# A nanobody against a DUF488 domain-containing protein

The target, from Deltaproteobacteria bacterium ADurb.BinA179: MPSVTATQSPIITAPLSASRHVRCDQKWLITRQGIESKELIWVPALAPSERLFKRYLGEWKGRDVEKYWPIYVEFFEEELKTKEKLDALRELWHLSSSGISVGLFCYCSSPLHCHRSLIGNFLKNHGATITEYRNLSMMMRHFQ

The starting nanobody: EVQLVESGGGLVQAGGSLRLSCVASGIDIELHFLAWYRQPPGNERDWVATIVGRNPTYADSVKGRFTVSRDNAKNTLYLQMNSLEPEDTATYYCWDENEDIWGQGTLVTVSS

Folding the sequences together gives this model.
């Protein structure tokens, strides 16, 4: 049966350095190690697990990203199926469907090798509207 | 231009101490995820320590001997290295994850 198209508020992925320029209702810091902030909600449930994060730091960072990234992706996408992450993703989906826009922030500047993009792809495959913040485009919207 | 510049390396006897500094310019590092790495001669770069906010994490090989800290007023990351061993001989690099930039490195040589 065709259904009425539901309107979903956008979910924005971005580096933390852009957080003050991203206009959204809630700002989620999705990192294993958080910071104290009145404006950021620390959501480690959407970060790589402690084990995956330690492996990234100790075995992969500073080495050939083309060799380790596919392995990282395989592990992280399996982590997305855990109850902890699915519960956080369902909360995010519910907020978006209720008209609340959410920004997902991590430390790294580039989305190419970042778990925020893996989360974004997962949500997009389930029908969410996902946009990675682009400095020029997002800045123009904020200033116009 | 965004830069990280390490200093404080040198030659030290086993059991000695050194304090490394990493001065950032062109960025404010207060909320950044920062790390120290080291590259022993002829080897890959190895993770040493991270810090974000006031939350440090250390590699097992350096726990209890090394302390990472920072001074936001000076825009500087520090690594205090105590009880140095010959295996700590390496070029030490600071890394800023947010900008994905590395410093030039500072050489630490620990003699037996």
């Amino acid at each position: 049966m065709p259904s009425v198209t539901a309107t979903q508020s956008p979910i924005i992925t971005a580096p933390l350095s852009a957080s003050r320029h991203v206009r959204c209702d809630q700002k989620w810091l999705i990192t294993r190690q958080g910071i104290e902030s009145k404006e950021l909600i620390w959501v480690p449930a959407l970060a790589p697990s402690e084990r995956l994060f330690k492996r990234y730091l100790g075995e992969w960072k500073g080495r050939d990203v083309e060799k380790y990234w596919p392995i990282y992706v395989e592990f992280f996408e399996e982590e997305l199926k855990t109850k902890e992450k699915l519960d956080a993703l369902r909360e995010l989906w519910h907020l978006s469907s209720s008209g609340i826009s959410v920004g997902l922030f991590c430390y790294c500047s580039s989305p190419l090798h970042c778990h925020r993009s893996l989360i974004g792809n997962f949500l997009k495959n389930h029908g969410a509207t996902i946009t990675e913040y682009r400095n020029l485009s997002m800045m123009m919207r904020h200033f116009q | 231009e965004v830069q990280l510049v390490e200093s404080g390396g040198g030659l030290v006897q086993a059991g000695g101490s050194l304090r490394l500094s990493c001065v950032a310019s062109g960025i404010d590092i207060e909320l950044h995820f920062l790390a120290w790495y080291r590259q022993p001669p002829g080897n890959e770069r190895d993770w040493v320590a991270t810090i974000v906010g006031r939350n440090p994490t250390y590699a097992d090989s350096v726990k209890g001997r090394f302390t990472v800290s920072r001074d936001n007023a000076k825009n500087t990351l520090y690594l205090q290295m105590n009880s140095l061993e010959p295996e700590d001989t390496a070029t030490y690099y600071c890394w800023d994850e947010n900008e994905d930039i590395w410093g030039q490195g500072t050489l630490v040589t620990v003699s037996s």

The site combines a target helix carrying F53, K54 and L57 with loops around Q33, K61 and Y107. Binder F33 lies against target Q33, F53, L57 and Y107, while binder N98 pairs backbones with target S109. Binder D46 and D100 form salt bridges with target R63 and K61, respectively.

Numbering is sequential along each chain, with no antibody scheme applied. All structures and binding outcomes here are computed, not measured.

## The CDR1 and CDR2 contacts

The first mutant, binder L31R, is predicted to bind better. The leucine touches target I35; arginine keeps that contact and also reaches target L16, so its length may be what helps. Binder F33 loses contact with target Q33. R31 is carried forward.

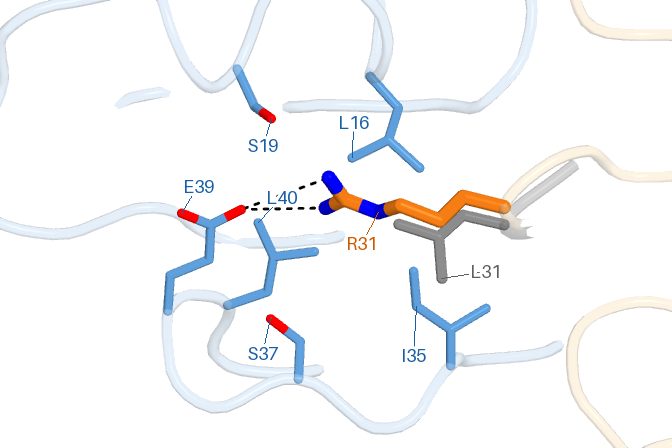
L31R near target L16 and I35, with the old side chain gray, the new one orange and target residues blue. Throughout, dashed lines are the polar contacts of just the one model drawn; the text follows the consensus of the predictions, so the two can differ.

Combining F33L and N55L in the binder greatly weakens predicted binding. F33 normally meets target F53, L57 and Y107, and the N55 backbone hydrogen-bonds to target Q33. The mutant cannot be placed reliably, so neither replacement can be singled out, and both are dropped.

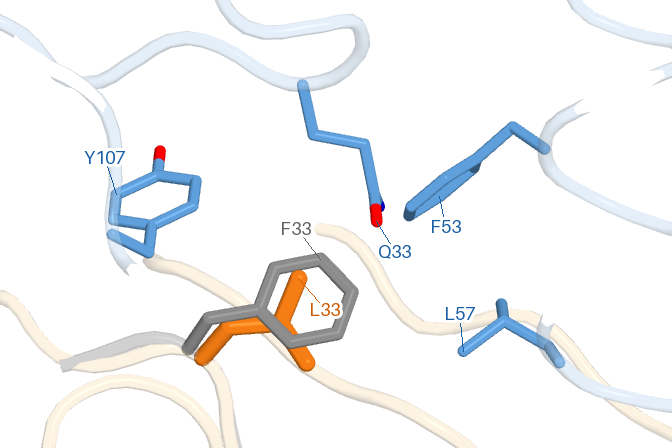
F33L among target Q33, F53, L57 and Y107.

What binder H32S, N55F and T57K produce is essentially unaltered predicted binding. The pose, however, changes. Binder positions 55 and 57 leave target Q33: F55 rests on target H94 and S97 and makes a backbone hydrogen bond to W93, while K57 hydrogen-bonds to target Q8 and S97. Position 32 has no lasting contact either way. This says little about the original site, and nothing is kept.

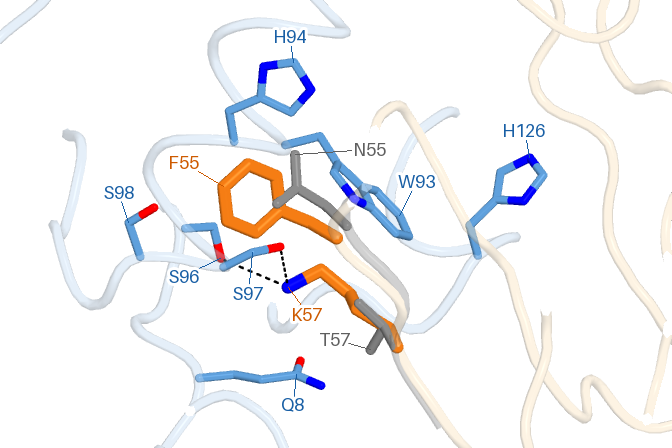
T57K and N55F near target Q8, W93, H94 and S97, with the old binder laid onto the new pose.

Versus the best design so far, binder T57P is predicted to bind far worse. Threonine only grazes target Q33, yet the mutant has no dependable pose. Proline removes a backbone NH and restricts the chain, so it may distort the end of CDR2. T57 stays.

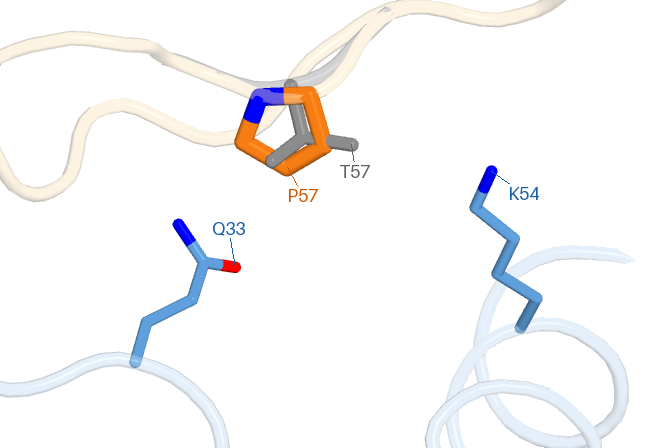
T57P laid onto the earlier pose, beside target Q33 and K54.

It seems from the prediction that the binder mutant with R31V and T57D binds about as strongly as the best design so far. V31 retains target I35 but loses L16. D57 gains a salt bridge to target K54, which binder W47 now also touches, while binder N98 loses a hydrogen bond to the target Y107 backbone. Gains and losses may cancel, and the pair is set aside.

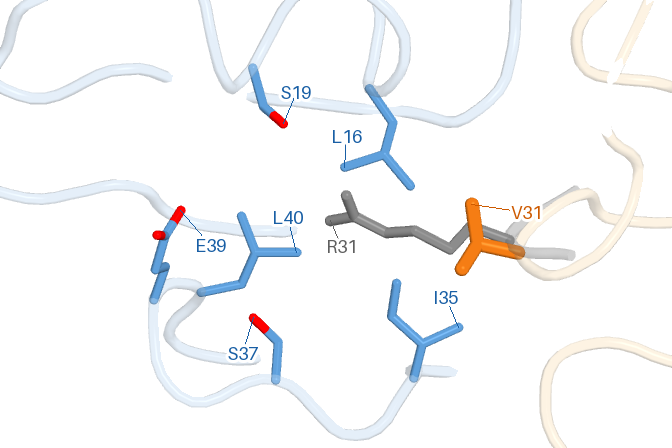
R31V beside target L16 and I35.

## Around the target's F53 and Y107

Binder R31D with E97R is predicted to be beneficial for binding. D31 touches target I35 but no longer L16, and position 97 shifts from target Y107 and C108 to F53. Arginine's flat, charged end suits aromatic neighbours, which could explain the gain, though the two charge reversals cannot be credited separately. Both are carried forward.

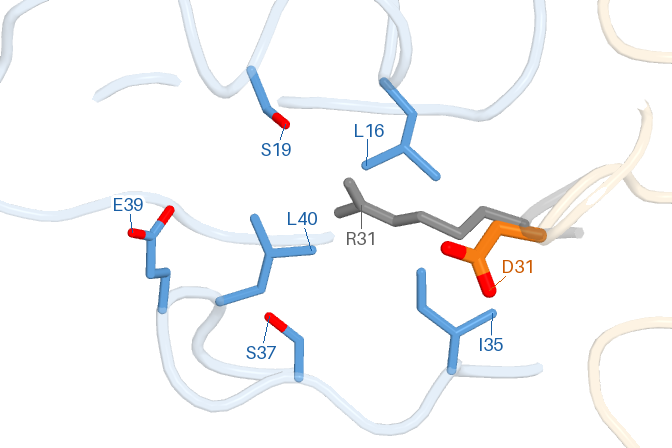
R31D with target L16, I35 and E39.

For binder F33I with R97W, the computed call is far worse. The original residues both touch target F53, with F33 also covering L57 and Y107. A branched side chain and a bulky indole may fit this shared surface poorly, but there is no trustworthy pose to check. Neither is kept.

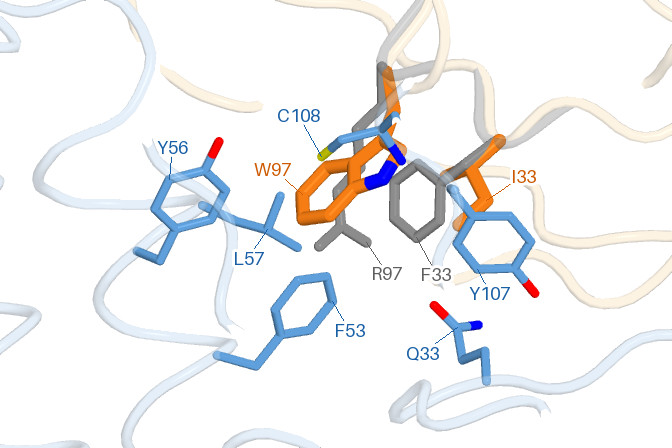
R97W and F33I laid onto the earlier pose, among target F53, L57, Y107 and C108.

Putting F33V and T57D in the binder sharply weakens modelled binding. D57 again pairs with target K54, but V33 retains only target Y107, losing F53 and L57. Binder T50 and V52 also come away from target L57 and Y107, respectively. Valine probably underfills the centre of the site, and the mutant is discarded.

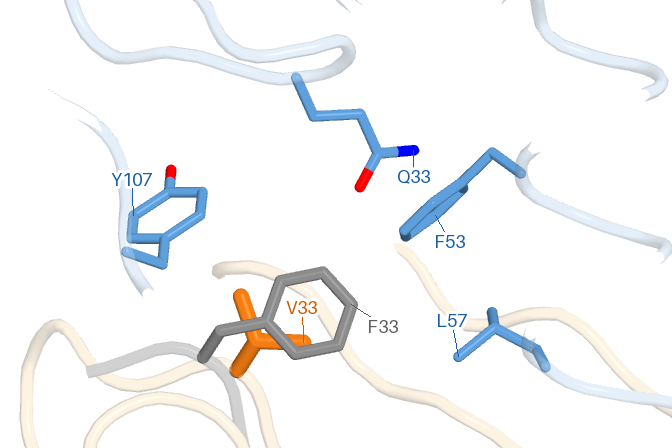
F33V facing target F53, L57 and Y107.

What binder F33Y produces is much weaker predicted binding. The ring still meets target F53 and Y107, but both it and binder T50 lose target L57. Only a hydroxyl has been added, which suggests that this spot cannot accommodate the extra size or polarity. F33 stays.

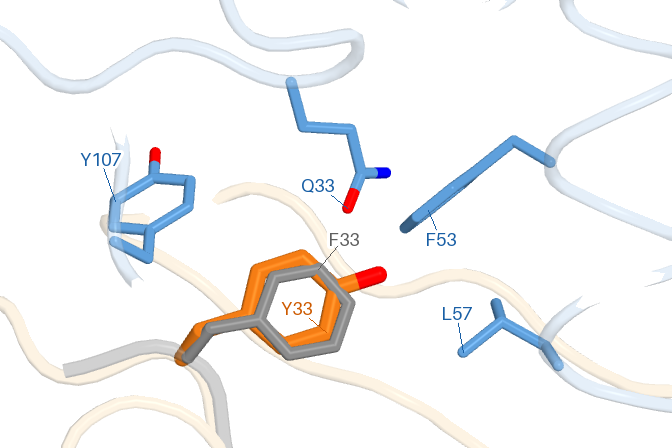
F33Y amid target Q33, F53, L57 and Y107.

Versus the best design so far, binder H32N is expected to bind about equally well. Neither histidine nor asparagine makes a persistent target contact, which probably explains the indifference. H32 is retained.

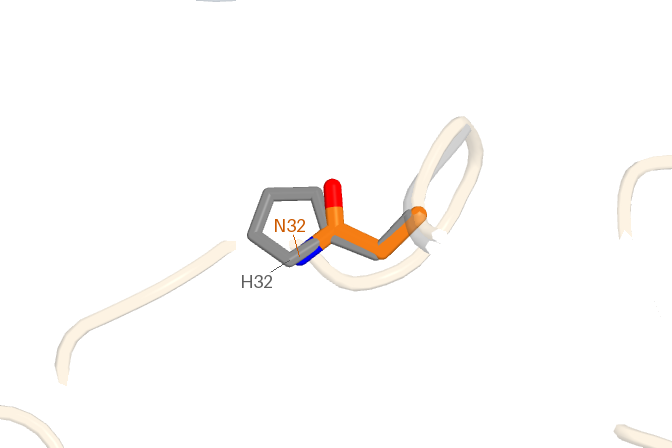
H32N, with no target residue close enough to be drawn.

## CDR3 and its neighbours

The binder R97L mutant seems, in the model, to bind far less strongly than the best design so far. Arginine lies against target F53, whereas leucine yields no convincing placement. Hydrophobicity alone appears insufficient here; arginine's reach or charge may matter. R97 remains.

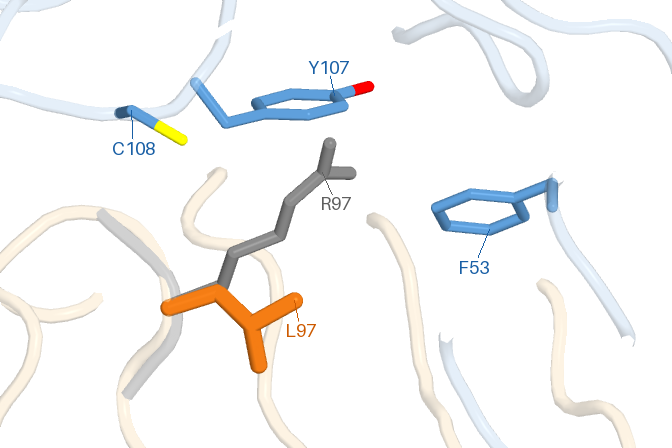
R97L laid onto the earlier pose, near target F53, Y107 and C108.

Binder D100N is predicted to be strongly detrimental. The salt bridge to target K61 dwindles to a glancing touch. Binder F33, V52 and R97 lose target L57, Y107 and F53, respectively, while binder W47, T50 and V52 pick up target K54, Q33 and G34. Asparagine has nearly the same shape as aspartate, so the charge probably helps seat the whole interface. D100 stays.

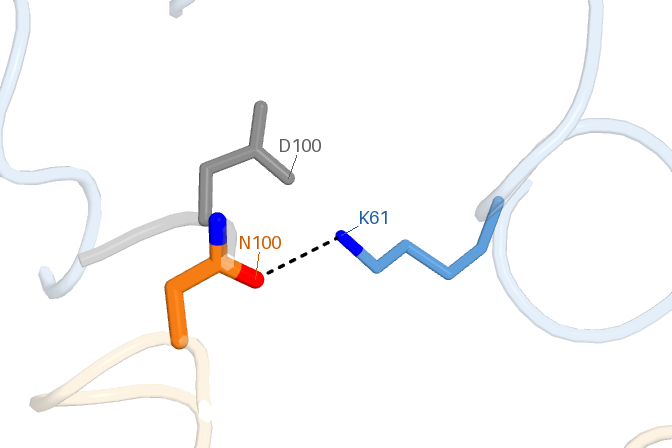
D100N opposite target K61.

For binder F33L, T57E and N98R together, the prediction is far worse. L33 keeps only target F53, and binder T50 loses target L57. E57 bridges to target K54 but sits near the like-charged target E50. R98 keeps one hydrogen bond to target S109, giving up the backbone pairing and the contact with target Y107. Any of these could contribute, and all three replacements are dropped.

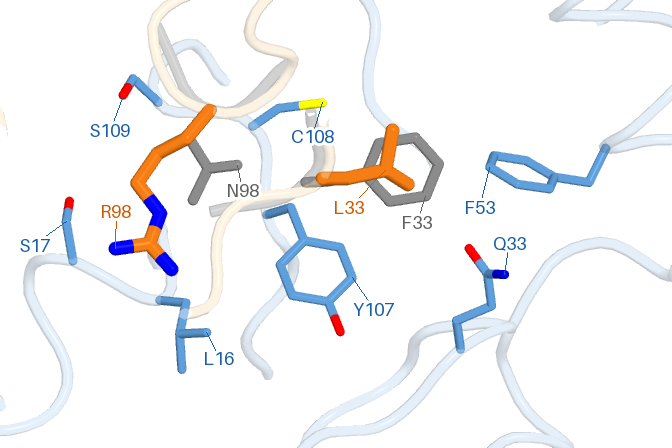
N98R and F33L with target F53, Y107 and S109.

## The charged rim

Introducing D28T, P56T and T57D in the binder strengthens predicted binding. Positions 28 and 56 have no stable target contact before or after, while position 57 trades a brush with target Q33 for the salt bridge to target K54. Binder W47 gains target K54, and binder Y37 and R45 gain target G62; binder T50 and W102 lose target L57 and G62, respectively. The bridge is a plausible contributor, but T57D is never tested alone, and the threonines could act through loop shape. All three are carried forward.

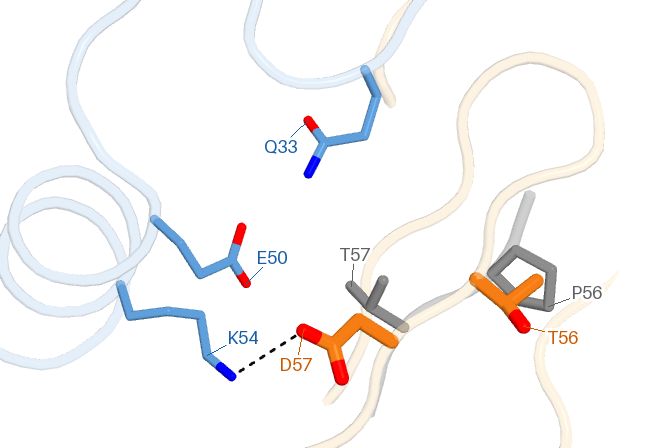
T57D and P56T near target Q33, E50 and K54.

What binder R54S, W95R and D100T produce is far weaker computed binding. Beforehand, R54 forms a salt bridge with target E36, W95 lies against target K61, and D100 pairs with that same lysine. The mutant removes both bridging charges and puts a positive one where it might repel K61. Without a reliable pose this remains inference, and none is kept.

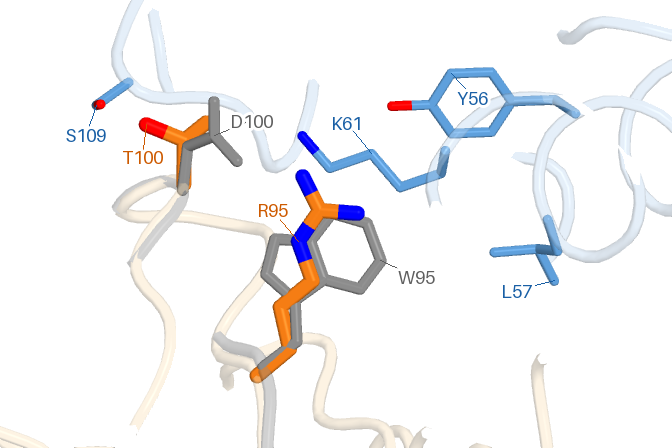
W95R and D100T laid onto the earlier pose, near target Y56, L57 and K61.

## The whole interface

The best design overall carries D28T, L31D, P56T, T57D and E97R. It is predicted to bind far better than the start, with a confidently modelled interface.

Its sequence: EVQLVESGGGLVQAGGSLRLSCVASGITIEDHFLAWYRQPPGNERDWVATIVGRNTDYADSVKGRFTVSRDNAKNTLYLQMNSLEPEDTATYYCWDRNEDIWGQGTLVTVSS

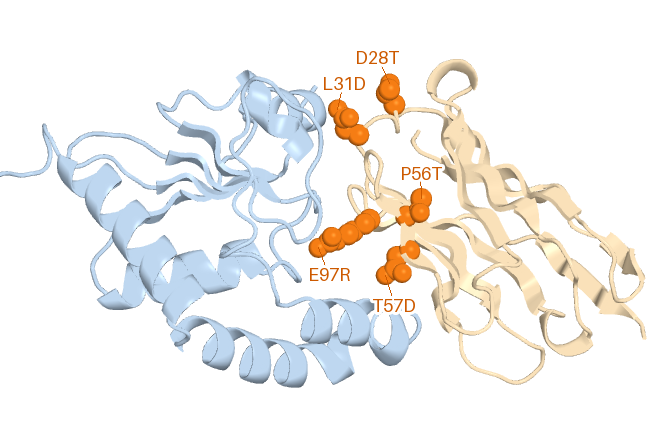
The final complex, with the target pale blue, the binder pale orange and side chains that differ from the start as orange spheres.

The predictions favor phenylalanine at binder position 33, against target F53, L57 and Y107. Tyrosine alone is very costly there, and every mutant with a smaller aliphatic residue fares badly too, though always alongside other replacements. Nearby, they favor binder R97 on the target's aromatic rings, and the best design retains N98, backbone-paired with target S109.

Around this centre they favor complementary charges: binder D100 with target K61 most clearly and, on less direct evidence, binder D57, D46 and R54 with target K54, R63 and E36, respectively. Binder Y37, W47, W95 and W102 supply aromatic packing along the target helix and the loop after it. Binder positions 31 and 32 appear more permissive. The changes to avoid, by these predictions, are replacing binder F33, neutralizing D100, and placing leucine at 97 or proline at 57.